Interviewer: What chemical problem does this site pose?

Designer: The target, a response regulator transcription factor from Myxococcota, offers a strand of alternating charged and nonpolar residues, flanked by helices and loops. Our nanobody must bury nonpolar surface while satisfying the polar groups beside it. All structures and binding changes here are computed predictions, not measurements.

Interviewer: The target sequence is: MTAEAPRAEEAPSIQSALIDLVSNYRRPAFLADPRGTVVAMSNEAKALDPSGEGPSDSELADWPHFKLEIKTENGNYTLLVPELAEPPNNQPRKVQLPPRLAKIARLVISGCTDKQIAARTGLSFSTVRTYVRQIYRRLNVHSRVELVHATSMGLTIE

The starting nanobody is: QVQLQESGGGLVQTGGSLRLSCKASGRTSNLYKMAWSRQAPGKQREFVASINWSSGSTYYSGSVKGRFTVSRDNAKETVYLQMNDLKPEDSAVYYCAAELVYDTPYYRIFKNYWGRGTQVTVSS

How do they meet?

Designer: Numbering sequentially along each chain, the binder's CDR3 loop pairs with the target strand from Lys67 to Lys71, while CDR and framework residues surround target Trp63. Each design is compared with the parent sequence, the best so far.

Interviewer: What does T104I do in CDR3?

Designer: Predicted binding is reduced. Binder Thr104 makes a backbone hydrogen bond to target Lys71, but the isoleucine design cannot be placed reliably, so the cause is unclear.

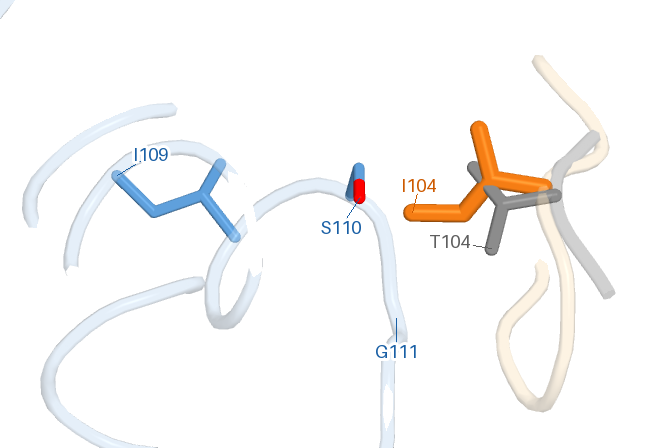
T104I near target Ile109, Ser110 and Gly111, with the old side chain gray, the new one orange and target residues blue. Throughout, dashed lines are the polar contacts of just the one model drawn; the discussion ignores those that don't recur across predictions.

Interviewer: And I109E, further along that loop?

Designer: It is predicted to bind more weakly. Binder Ile109 rests against target Leu68 and Val148. The new arrangement is uncertain, but burying a charge on that nonpolar patch is probably costly.

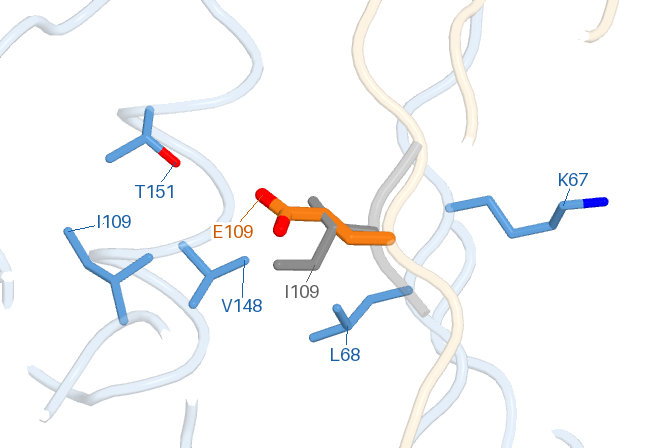
I109E overlaid on the parent's pose, near target Leu68 and Val148.

Interviewer: What about Y106G, also in CDR3?

Designer: Predicted affinity is higher, and this becomes the parent sequence. The tyrosine's packing against target Ser110, Gly111 and Cys112 disappears, but glycine keeps the backbone hydrogen bond with Lys71 and adds one with Ser110. Binder Thr104 also settles against Ser110, while binder Trp114 loses its bond to target Asn90. Removing the ring may let the backbone approach more closely.

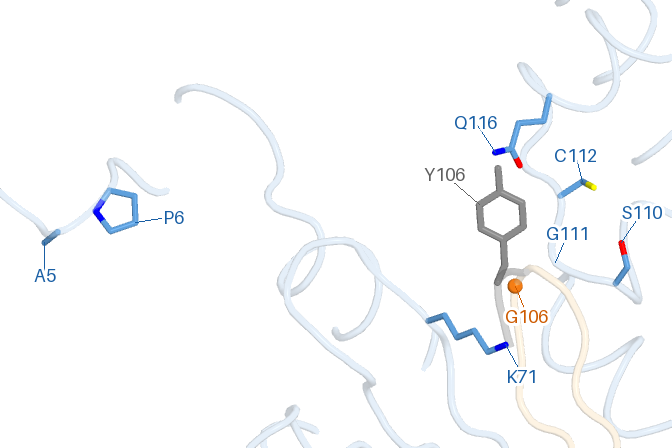
Y106G near target Lys71, Ser110, Gly111 and Cys112.

Interviewer: How does G106A compare?

Designer: It is a poorer predicted binder. The backbone bond with target Lys71 survives, but that with Ser110 goes, although binder Trp114 regains its bond to target Asn90. Even a methyl group may hinder this fit.

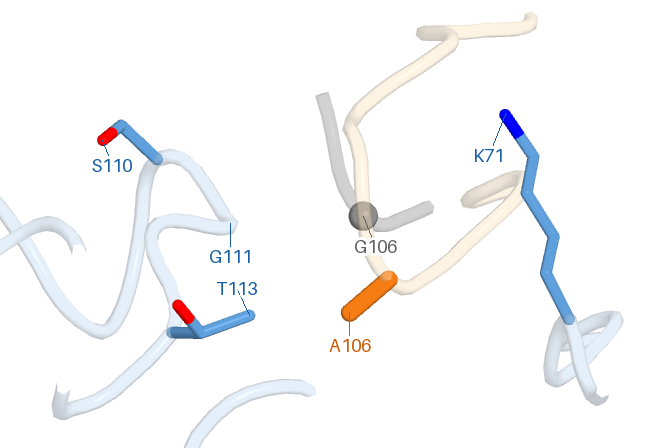
G106A near target Lys71, Ser110 and Gly111.

Interviewer: And G106T?

Designer: The calculation disfavors it too. Threonine keeps the bond with target Lys71 and reaches the backbone of Gly111, but loses Ser110. Binder Thr104 loses a hydrogen bond to Ser110 as well, and binder Tyr107 lifts off target Ile109 and Ser110. Glycine stays, its small size or backbone freedom apparently suiting this spot.

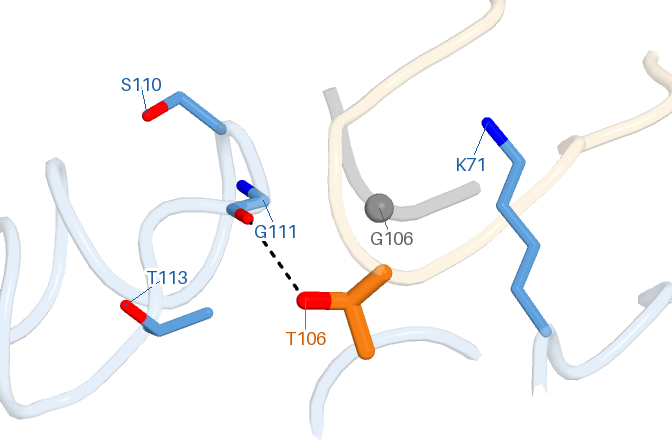
G106T near target Lys71, Ser110 and Gly111.

Interviewer: What happens with A35G in CDR1?

Designer: This design is predicted to bind more tightly, so the parent sequence now carries both glycines. Alanine lies against target Trp63, which glycine hardly reaches. However, binder Ser50 now meets Trp63, and binder Phe47 and Tyr59 meet target Ala61, while contacts with target His65, Pro87 and Ser152 are lost. The extra room may let this face of the nanobody settle differently.

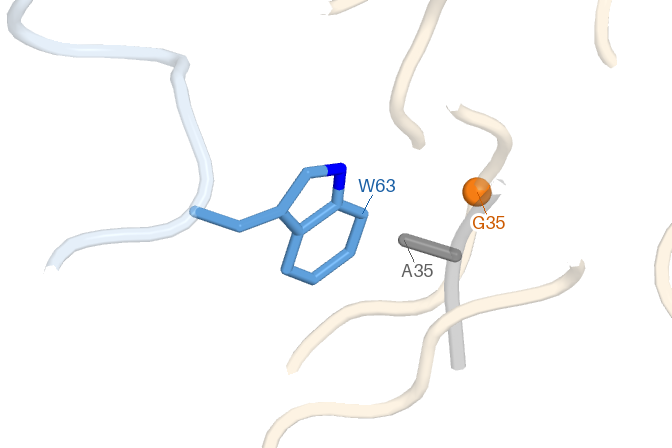
A35G beside target Trp63.

Interviewer: And K33W, in the same loop?

Designer: Predicted affinity is lower. Both side chains touch target Trp63, and tryptophan removes a positive charge close to target Lys67. Binder Asn112 gains contact with Trp63, but binder Tyr59 leaves target Ala61. The bulk may disturb neighboring packing, though the contacts give no clear explanation.

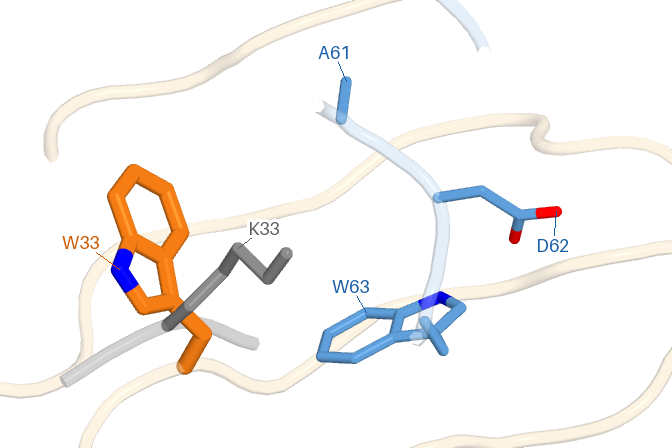
K33W near target Ala61, Asp62 and Trp63.

Interviewer: Back in CDR3, what does F110Q do?

Designer: Predicted binding is sharply reduced. Binder Phe110 pairs its backbone with target Lys67 and lies against Lys67 and Glu69, whose side chains have nonpolar stems despite their charged tips. The glutamine design has no dependable placement, but it plausibly covers those stems less well than a ring.

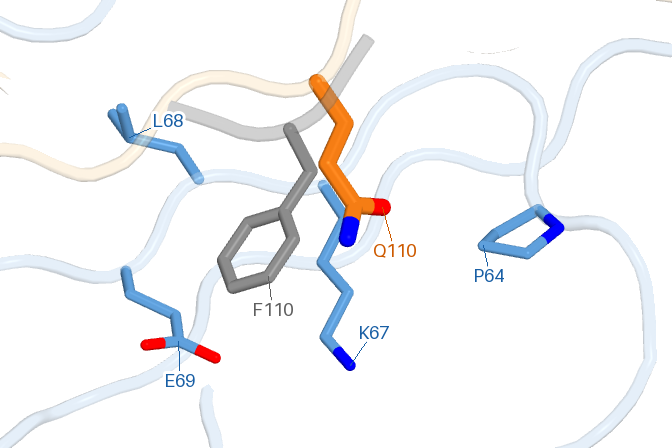
F110Q near target Lys67, Leu68 and Glu69.

Interviewer: What about R108A nearby?

Designer: It is predicted to bind more weakly. Alanine retains the backbone hydrogen bond and packing with target Glu69, but loses arginine's salt bridge to it. That suggests the charge pairing itself contributes.

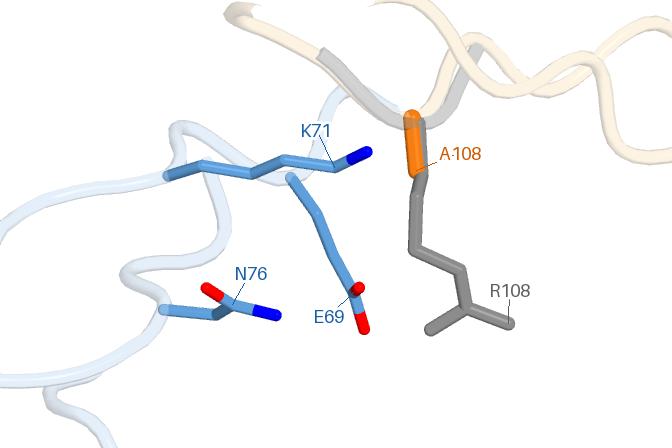
R108A near target Glu69, Lys71 and Asn76.

Interviewer: How does I109L fare?

Designer: Predicted binding is essentially unchanged, and isoleucine stays. Leucine still touches target Leu68 and trades Val148 for Phe66. Binder Tyr107 gains a hydrogen bond to target Ile109 but leaves Ile70, other packing appears at target Lys71 and Trp63, and hydrogen bonds to target Ser110 disappear. These shifts may roughly cancel.

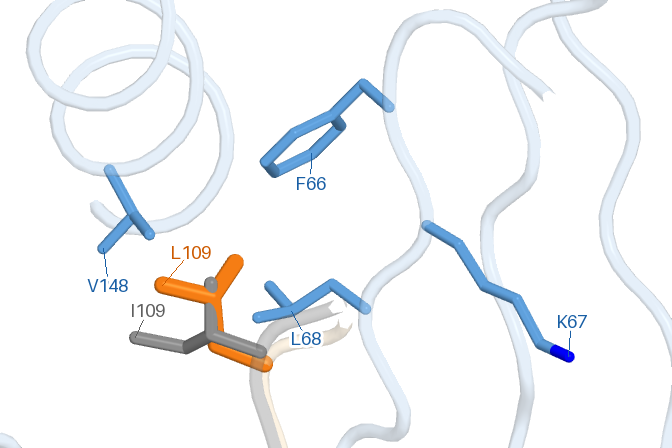
I109L near target Phe66, Leu68 and Val148.

Interviewer: And S50Q in CDR2?

Designer: Predicted affinity is about the same, so the change is not kept. Either residue sits against target Trp63, and the longer side chain finds no new partner.

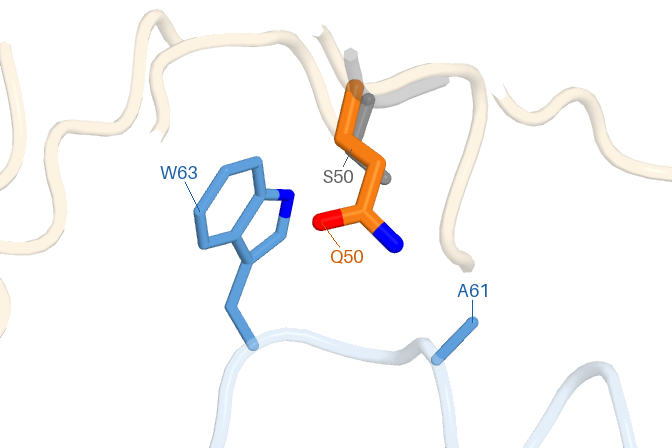
S50Q near target Ala61 and Trp63.

Interviewer: What does F110E do in CDR3?

Designer: It is a far poorer predicted binder, and its position on the target is unresolved. Glutamate removes the ring that covers target Lys67 and Glu69, and might repel Glu69. Since neutral glutamine also fares badly, losing the ring is the likelier shared cause.

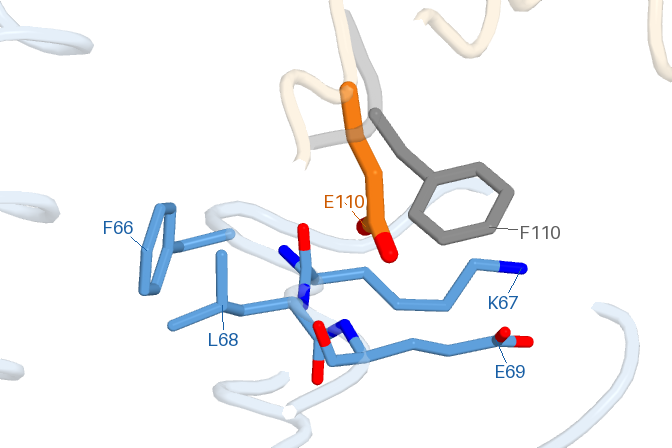
F110E overlaid on the parent's pose, near target Lys67 and Glu69.

Interviewer: And Y107T, in the same loop?

Designer: The calculation strongly disfavors it. Binder Tyr107 spans target Leu68 and Ile70 on the strand, along with Ile109, Ser110, Gly111 and Val148. Threonine is probably too small and polar to substitute, though no trustworthy structure emerges to show this.

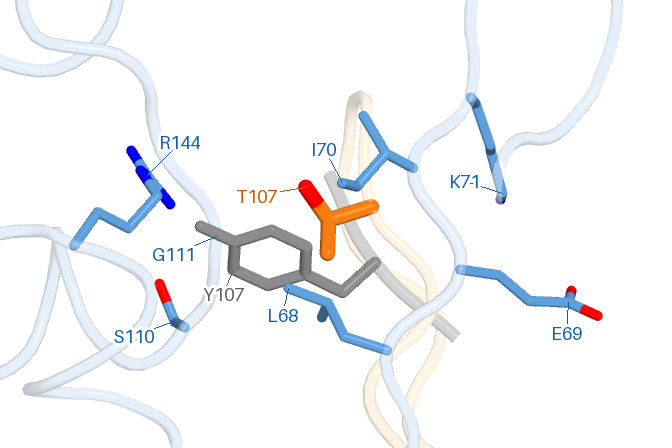
Y107T near target Leu68, Ile70, Ser110 and Gly111.

Interviewer: What about Y107V?

Designer: Predicted affinity is lower, though the drop is smaller than with threonine. Valine holds on to target Leu68 and Ile70 but misses the tyrosine's other partners. Nonpolar character seems to preserve the strand contacts, while reaching the helices takes a larger side chain.

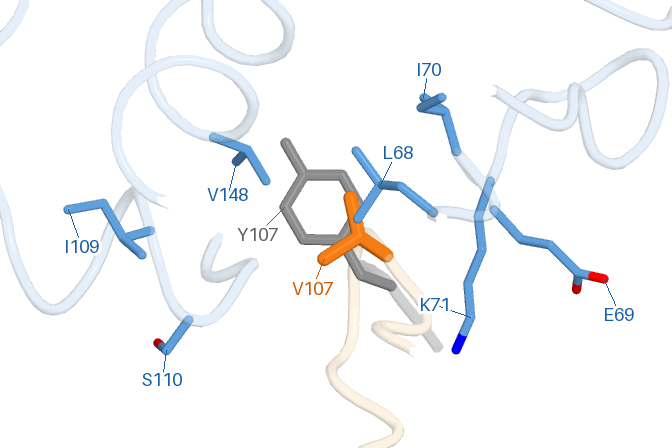
Y107V near target Leu68, Ile70, Ile109 and Val148.

Interviewer: What happens with Y59R in CDR2?

Designer: Predicted binding stays about level, and tyrosine is retained. Arginine exchanges packing against target Ala61 for a salt bridge with Asp62. Binder Lys33 also pairs with Asp62 and binder Ser50 hydrogen-bonds to it, while binder Phe47 leaves Ala61. The polar gains may only offset the lost packing and the cost of displacing water.

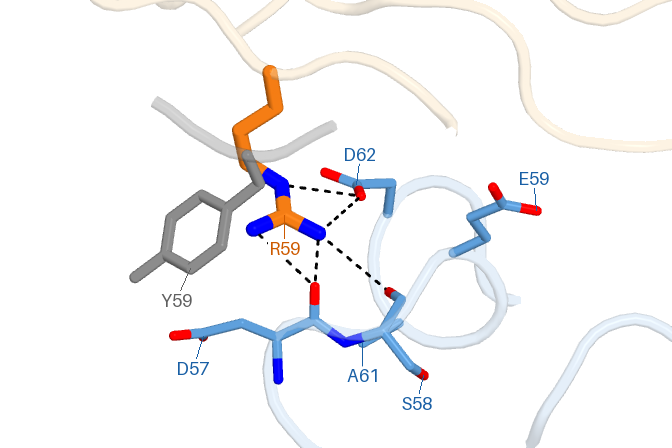
Y59R near target Ala61 and Asp62.

Interviewer: Which design comes out best overall?

Designer: The one combining Y106G and A35G. It is predicted to bind far more tightly than the start, with moderate confidence in the modelled interface. Its sequence is: QVQLQESGGGLVQTGGSLRLSCKASGRTSNLYKMGWSRQAPGKQREFVASINWSSGSTYYSGSVKGRFTVSRDNAKETVYLQMNDLKPEDSAVYYCAAELVYDTPGYRIFKNYWGRGTQVTVSS

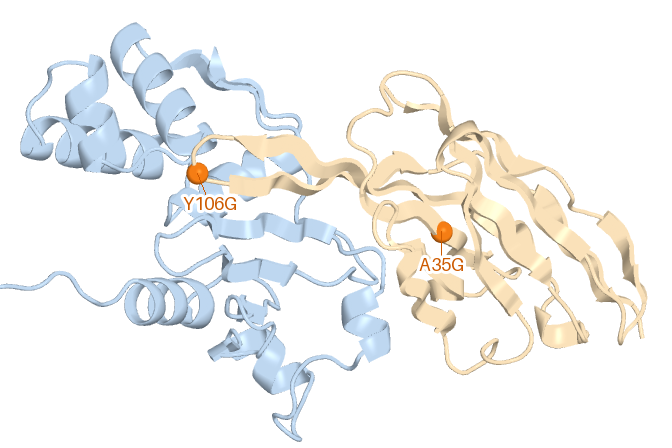
The final complex, with the target pale blue, the binder pale orange and the changed positions, 35 and 106, as orange spheres.

Interviewer: So what does this target want from a binder?

Designer: The predictions favor a CDR3 whose backbone pairs with target Lys67, Glu69 and Lys71. On the binder, they favor aromatic rings at 107 and 110, where replacements cost most, a positive Arg108 facing target Glu69, and a nonpolar isoleucine or leucine at 109. They also favor glycine at 106, beside target Ser110, and at 35, beside target Trp63.

Binder positions 50 and 59 tolerate glutamine and arginine respectively, without predicted gain. The calculations argue against a side chain at 106, a negative charge at 109, small or polar replacements for the rings at 107 and 110, isoleucine at 104 and tryptophan at 33.